# Side-chain replacements in a nanobody against a tail fibers protein

Target, a tail fibers protein or one domain of it: MAIVKVKFKRLKVNACFTLSMVNGTMALKTSKNTYKILGPYGVTKSSEIAIDEKTLVWADTFQVKRWWKW

Starting nanobody: DVQLVESGGGLVQPGGSLRLSCAASGFISGIILMGWFRQAPGKEREFIGSISRIFGFPFYAVSEKGRFTISRDNSKNTLYLQMNSLRPEDTAVYYCAALVPEKVDGYSYWGQGTLVTVSS

In silico complex, binder last:
């Protein structure tokens, strides 16, 4: 397991990520340009939050889309 | 599936301390959060706190007043709850729980619980 800083667009849908490694709020990607806050009980019922797909975020390497050859 | 096993419960005097352990096994690579809950007789299950498996970010319930500390040992896939300055009202069954990507609106896997009794 390794934590990497990548563009939001590089994450799989349902990937867990944070915007900051220092007291950062955890979040879950819901679409190409939206996420929800992941609280201590899980994802809230709140509306999806918009994000620029080029925004740099922190995630586990397993959450990053695989590179397909061909 | 994920299996969670709590241990470390027992009888302790008021003012004492206990450290609970929760050993995780099975498909643990999918766990997003691990949390501690407790349930006293006749009461609803109460959230104590959680920690992210990947990032190590702890969160504690607002009612918790700094007597409890959550930590982890990733090399052993074990979650800990350090409880200090215990009071009779802390008497409860303590549960470990895990939140996974397949159902992110709540904790899906639960241990059997470990009993903590605080009494003189």
């Amino acid at each position: 397991m390794a934590i990497v800083k990548v563009k939001f667009k590089r994450l799989k849908v349902n990937a867990c990520f944070t915007l900051s490694m220092v007291n950062g709020t955890m979040a879950l990607k819901t679409s190409k340009n939206t996420y929800k806050i992941l609280g201590p009980y899980g994802v809230t019922k709140s509306s999806e939050i918009a994000i620029d797909e080029k925004t740099l975020v922190w995630a586990d390497t397993f959450q990053v889309k695989r590179w397909w050859k061909w | 599936d994920v299996q969670l096993v709590e241990s470390g419960g027992g009888l302790v005097q008021p003012g004492g301390s206990l450290r609970l352990s929760c050993a995780a096994s099975g498909f643990i690579s999918g766990i997003i959060l691990m949390g501690w809950f407790r349930q006293a007789p006749g009461k609803e299950r109460e959230f104590i706190g959680s920690i992210s498996r990947i990032f190590g970010f702890p969160f504690y319930a607002v009612s918790e007043k700094g007597r409890f500390t959550i930590s982890r040992d990733n090399s052993k896939n074990t979650l800990y709850l350090q409880m200090n300055s215990l009071r009779p009202e802390d008497t409860a069954v303590y549960y470990c729980a895990a939140l996974v990507p397949e159902k992110v609106d709540g904790y899906s896997y639960w241990g059997q619980g470990t009993l903590v009794t605080v009494s003189s």

The site was largely nonpolar. The nanobody's CDR2 loop covered the target's Thr18, Met21 and Met26, CDR1 reached target Cys16, and CDR3 followed the target loop from Pro40 to Val43. All structures and binding outcomes here were computed, not measured. Numbering is sequential along each chain, and each variant was built on and compared with the current lead.

## Phenylalanine 57 to tyrosine, valine 104 to glutamine

Phe57 lay against target Thr18, Met21, Gly24 and Met26. Val104 touched target Leu28 and Val43, sharing a backbone hydrogen bond with the latter. The variant scored below the starting design and could not be placed reliably. Added polarity may have suited one or both patches poorly.

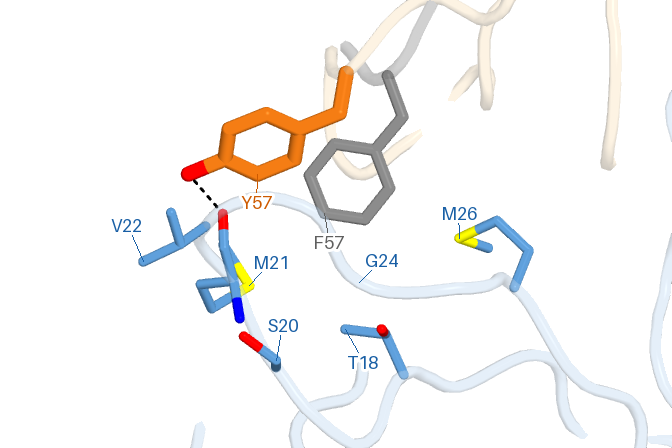
Phenylalanine 57 to tyrosine near target Met21 and Met26, with the old side chain gray, the new orange and the target blue. Only one of the repeated predictions is pictured each time, with dashes for its possible hydrogen bonds; the text goes by what most predictions agree on, which may be fewer bonds.

## Serine 50 to tryptophan, phenylalanine 55 to valine

Ser50 grazed target Pro40, while Phe55 sat among target Ile3, Phe17, Thr18, Met21, Met26, Trp58 and Ala59. Predicted binding was weaker, and the pose uncertain. Valine may have underfilled that pocket, or tryptophan crowded its neighbors.

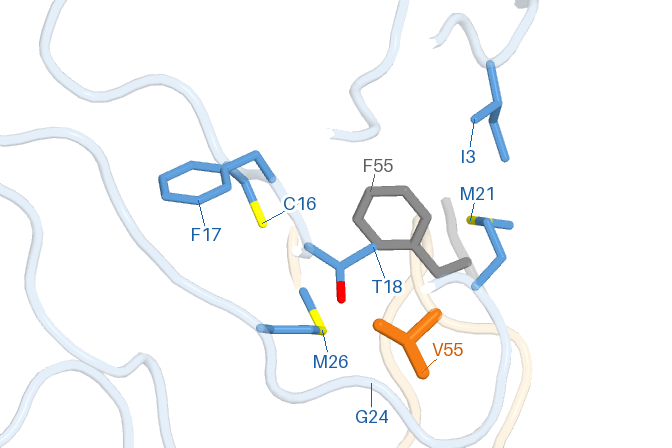
Phenylalanine 55 to valine, overlaid on the earlier pose, near target Phe17 and Met21.

## Isoleucine 54 to valine, phenylalanine 59 to isoleucine

Ile54 touched target Ile3 and Asp60, and Phe59 rested on target Pro40. Predicted binding was essentially unchanged, so the current lead stayed. Both smaller residues kept those contacts, and Val54 also reached target Met1.

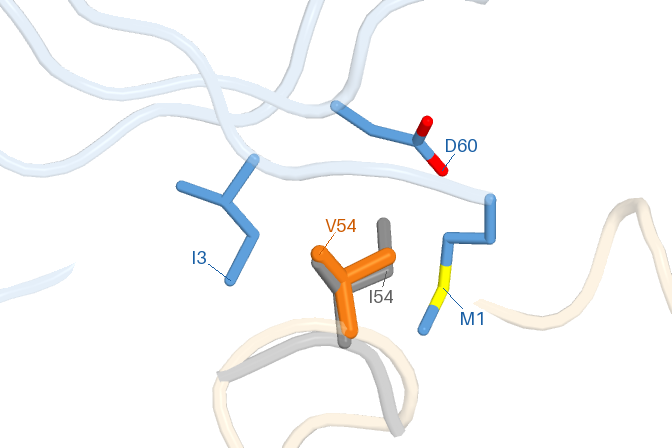
Isoleucine 54 to valine near target Met1, Ile3 and Asp60.

## Phenylalanine 59 to tryptophan, aspartate 105 to alanine

Phe59 met target Pro40, and Asp105 brushed target Tyr41 and Val43. This variant ranked about the same and was set aside. Trp59 added target Met26, while Ala105 only grazed target Tyr41.

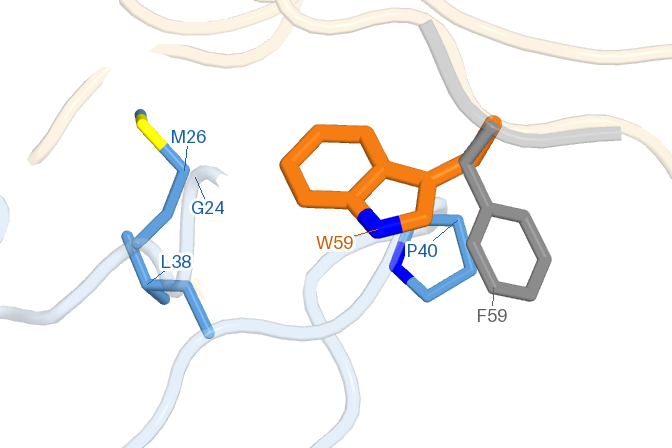
Phenylalanine 59 to tryptophan near target Met26 and Pro40.

## Isoleucine 32 to tyrosine

In CDR1, Ile32 contacted target Cys16. The variant was expected to be a stronger binder and became the current lead. Tyr32 kept that contact, reached target Leu28 and Leu38, and hydrogen-bonded to the target's Gln63 and Asn14 backbone. Its ring probably filled nonpolar space while carrying a hydroxyl to polar partners.

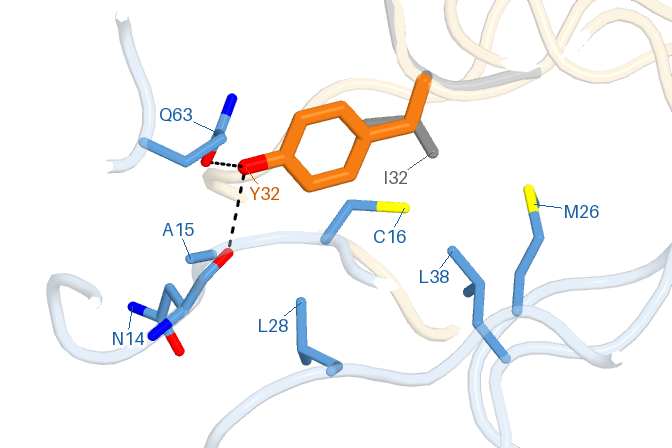
Isoleucine 32 to tyrosine near target Asn14, Cys16 and Gln63.

## Aspartate 105 to glutamate, glycine 106 to serine

Both CDR3 residues skimmed target Tyr41, and Asp105 also brushed target Gly42 and Val43. Predicted binding improved, and both replacements were kept. The new contacts remained slight and did not explain the gain.

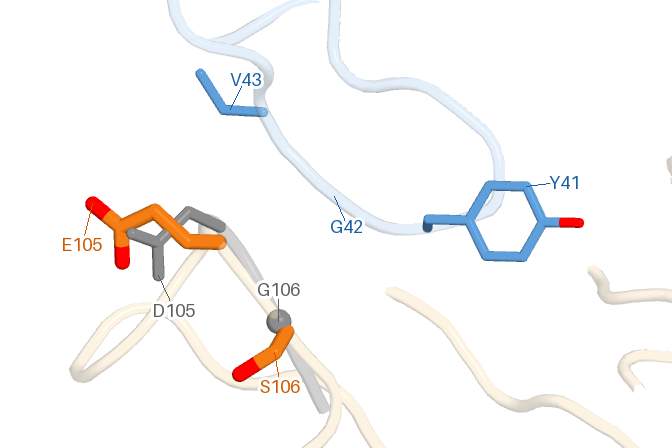
Aspartate 105 to glutamate and glycine 106 to serine near target Tyr41 and Val43.

## Tyrosine 32 to phenylalanine, leucine 33 to asparagine

Tyr32 hydrogen-bonded to target Asn14 and Gln63, while Leu33 touched target Met26, Leu38 and Pro40. The variant ranked far worse, with no dependable pose. The missing hydroxyl, an amide on nonpolar surface, or both could have been responsible.

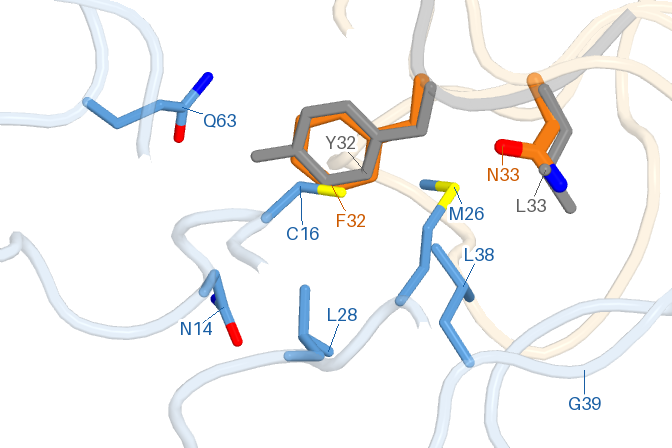
Tyrosine 32 to phenylalanine and leucine 33 to asparagine near target Cys16 and Met26.

## Tyrosine 32 to asparagine, phenylalanine 57 to glutamine

Tyr32 covered target Cys16, Leu28 and Leu38, and Phe57 the patch around target Met21. Predicted binding was much weaker, and no reliable complex emerged. Amides probably could not replace the rings' broad nonpolar faces.

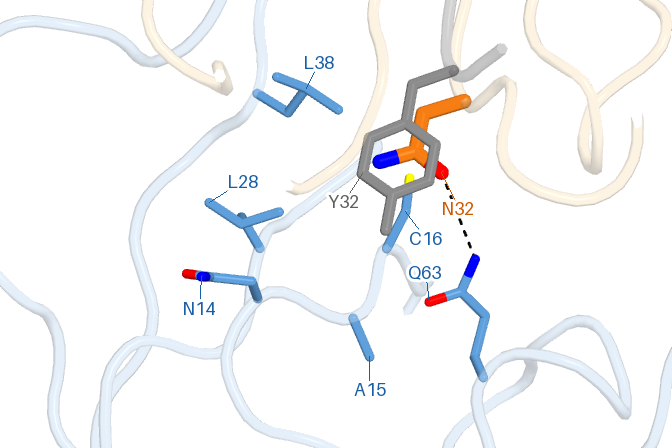
Tyrosine 32 to asparagine near target Cys16, Leu28 and Leu38.

## Serine 52 to proline, leucine 99 to tyrosine

Ser52 adjoined target Met26, and Leu99 lightly touched target Leu38, Tyr41 and Gly42. The pair scored far below the current lead, leaving the pose unresolved. Proline may have distorted CDR2, or tyrosine may have been too bulky.

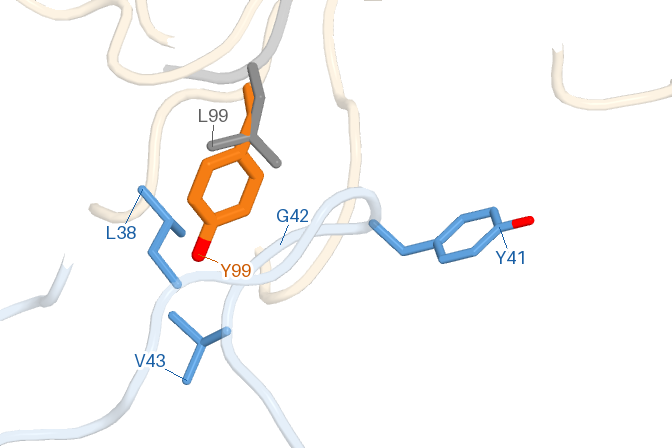
Leucine 99 to tyrosine near target Leu38 and Tyr41.

## Phenylalanine 57 to serine

Phe57 spanned target Thr18, Met21, Gly24 and Met26. This replacement alone greatly reduced predicted binding. No trustworthy pose remained, but the loss suggests that the methionine patch needed a large nonpolar partner.

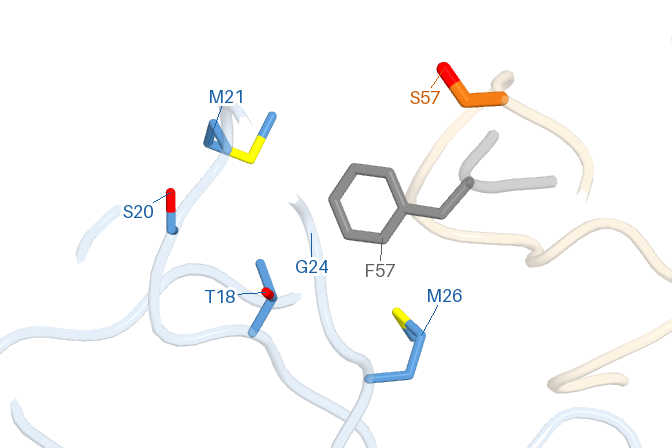
Phenylalanine 57 to serine near target Met21 and Met26.

## Valine 100 to threonine, proline 101 to serine

Neither CDR3 residue had a persistent target contact. The variant ranked better, and both replacements were carried forward. Thr100 still lacked a steady partner, but the Ser101 backbone hydrogen-bonded to target Asn14. Removing proline frees a backbone NH and loosens the loop, which may have helped, although neither replacement was tested alone.

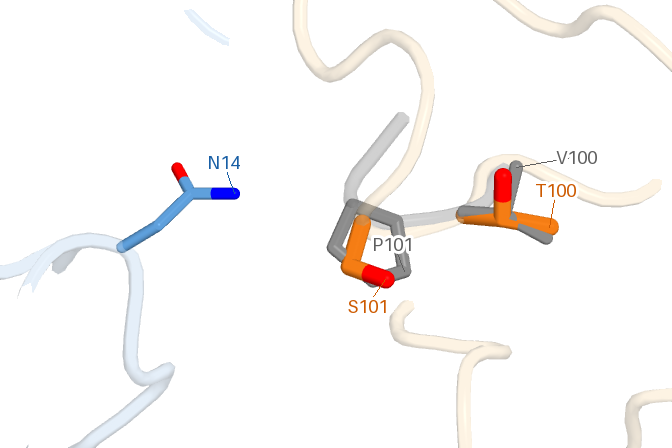
Valine 100 to threonine and proline 101 to serine near target Asn14.

## Isoleucine 54 to valine, tyrosine 107 to aspartate

Ile54 touched target Asp60. Tyr107 leaned on target Tyr41 and hydrogen-bonded to the target's Pro40 backbone. The variant was expected to be a much weaker binder, and its placement was uncertain. Since Val54 had been tolerated earlier, replacing Tyr107 was the likelier cause.

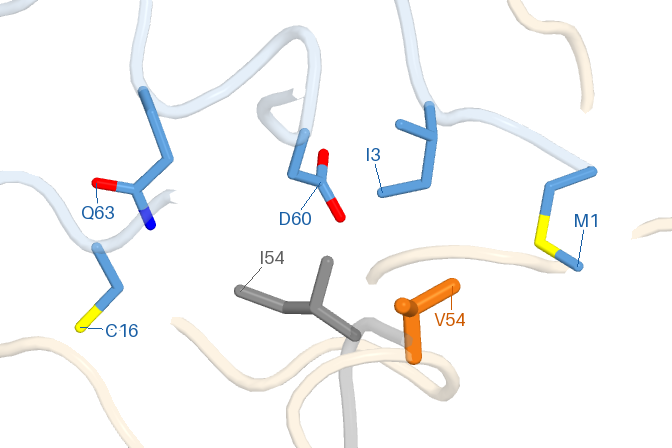
Isoleucine 54 to valine near target Ile3 and Asp60.

## Tyrosine 32 to glutamine, phenylalanine 59 to leucine

Tyr32 bridged target Asn14 and Gln63, and Phe59 met target Pro40. Predicted binding was sharply reduced, without a credible pose. Position 59 had accepted isoleucine, so the likelier problem was glutamine, which can hydrogen-bond but lacks tyrosine's ring and reach.

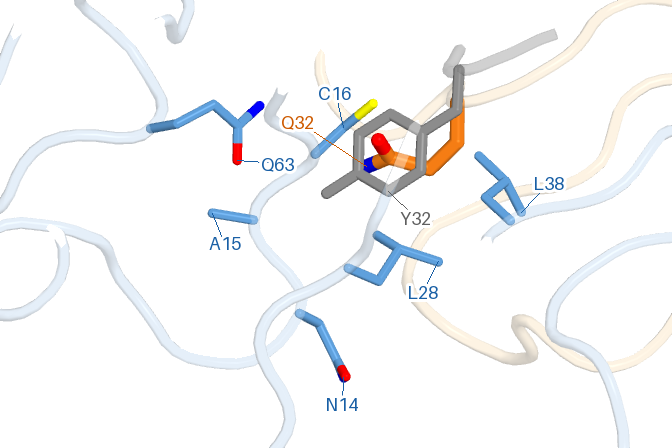
Tyrosine 32 to glutamine near target Asn14 and Gln63.

## Serine 29 to glutamate, serine 50 to threonine

Ser29 lay against target Phe62, while Ser50 scarcely reached target Pro40. The variant scored above the current lead and replaced it. Glu29 stayed on Phe62, joined by the nanobody's Phe27, and Thr50 settled against Pro40. Threonine's extra methyl group or the fuller cover of Phe62 could explain the gain.

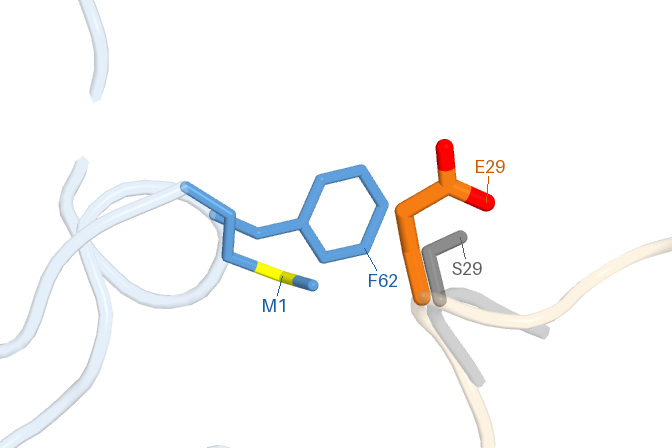
Serine 29 to glutamate near target Met1 and Phe62.

## Serine 52 to alanine, glutamate 105 to isoleucine

Ser52 touched target Met26, and Glu105 by now rested on target Val43. This variant ranked far worse. Ala52 kept its contact, but Ile105 only brushed target Tyr41 and Val43. Although Ile54 gained target Ile3, the nanobody's Tyr32, Leu33 and Phe55 lost target Leu38, Met26 and Phe17 respectively, suggesting a shift across the interface.

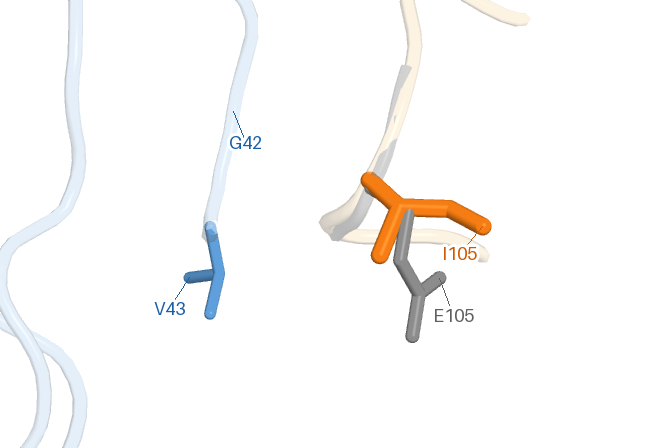
Glutamate 105 to isoleucine near target Gly42 and Val43.

## Methionine 34 to leucine, isoleucine 54 to valine

Met34 had no lasting target contact, and Ile54 met target Asp60. With predicted binding about unchanged, neither replacement was kept. Leu34 remained uninvolved, Val54 added target Met1 and Ile3, and the nanobody's Asn74 also reached Met1. Tyr32 lost its packing against target Gln63, perhaps offsetting these gains.

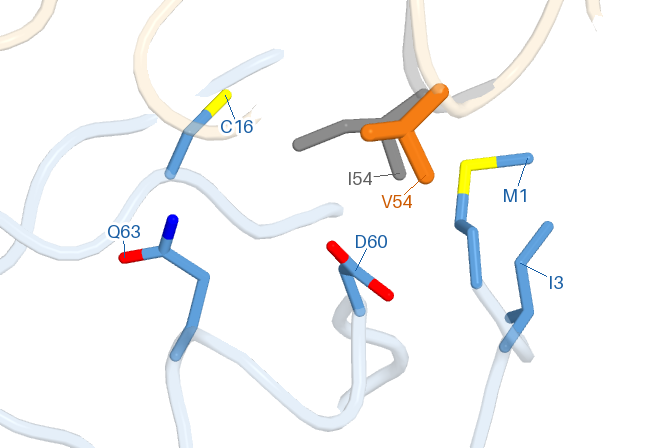
Isoleucine 54 to valine near target Met1, Ile3 and Asp60.

## Arginine 53 to isoleucine, leucine 99 to tryptophan

Arg53 formed a salt bridge with target Asp60, while Leu99 skimmed target Leu38, Tyr41 and Gly42. Predicted binding was far weaker. Trp99 engaged target Leu28, Leu38, Gly42 and Val43, but Ile53 had no steady partner. The nanobody's Phe27, Tyr32 and Leu33 also lost target Phe62, Leu38 and Pro40 respectively. The broken salt bridge, or displacement by tryptophan, probably outweighed the new packing.

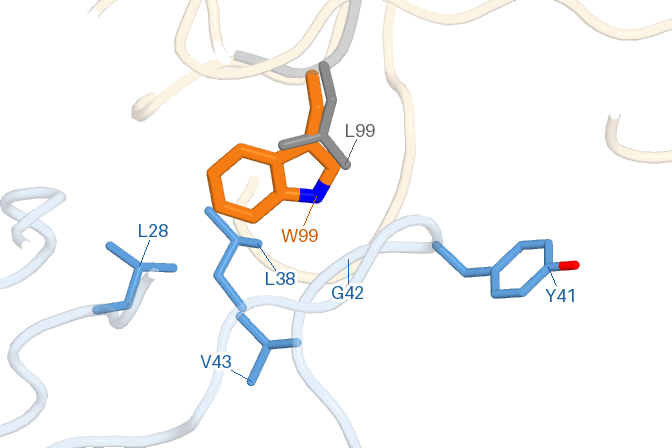
Leucine 99 to tryptophan near target Leu28, Leu38 and Val43.

## Glutamate 29 to phenylalanine, leucine 33 to threonine

Glu29 contacted target Phe62, and Leu33 spanned target Met26 and Pro40. The variant scored far below the current lead and had no convincing pose. As with asparagine earlier, a polar residue may have fitted position 33 poorly, though Phe29 could also have contributed.

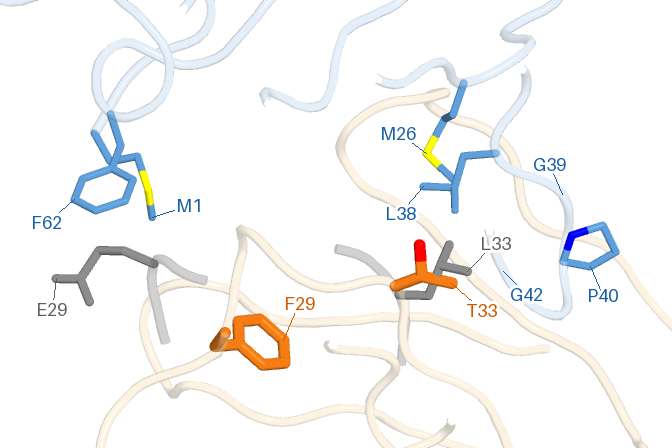
Glutamate 29 to phenylalanine and leucine 33 to threonine, overlaid on the earlier pose, near target Met26, Pro40 and Phe62.

## The final design

The best design combined Glu29, Tyr32, Thr50, Thr100, Ser101, Glu105 and Ser106. It ranked far better than the starting nanobody, and its interface was predicted with confidence.

Final nanobody: DVQLVESGGGLVQPGGSLRLSCAASGFIEGIYLMGWFRQAPGKEREFIGTISRIFGFPFYAVSEKGRFTISRDNSKNTLYLQMNSLRPEDTAVYYCAALTSEKVESYSYWGQGTLVTVSS

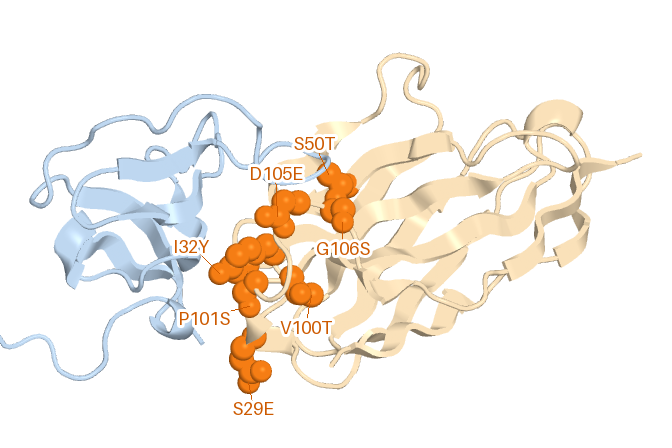
The final complex, with the target pale blue, the nanobody pale orange and the replaced side chains as orange spheres.

## What the predictions favored

The predictions favored aromatic side chains on this target's nonpolar patches: Phe55 and Phe57 around target Met21 and Met26, Tyr107 on target Tyr41, and Tyr32 between target Asn14 and Gln63. Only positions 32 and 57 were tested singly, so the rest is less certain.

Around these rings, the favored design kept aliphatic Leu33 and Val104, small polar residues at 50 and 52, Arg53 opposite target Asp60, glutamates at 29 and 105, and a backbone hydrogen bond from Ser101. Positions 54 and 59 accepted other hydrophobic residues.

The predictions argued against shrinking the key rings or putting polar residues at 33 and 57. Variants carrying bulky aromatics at 50 or 99 also fared worse, even when, as with Trp99, the new ring made contacts of its own.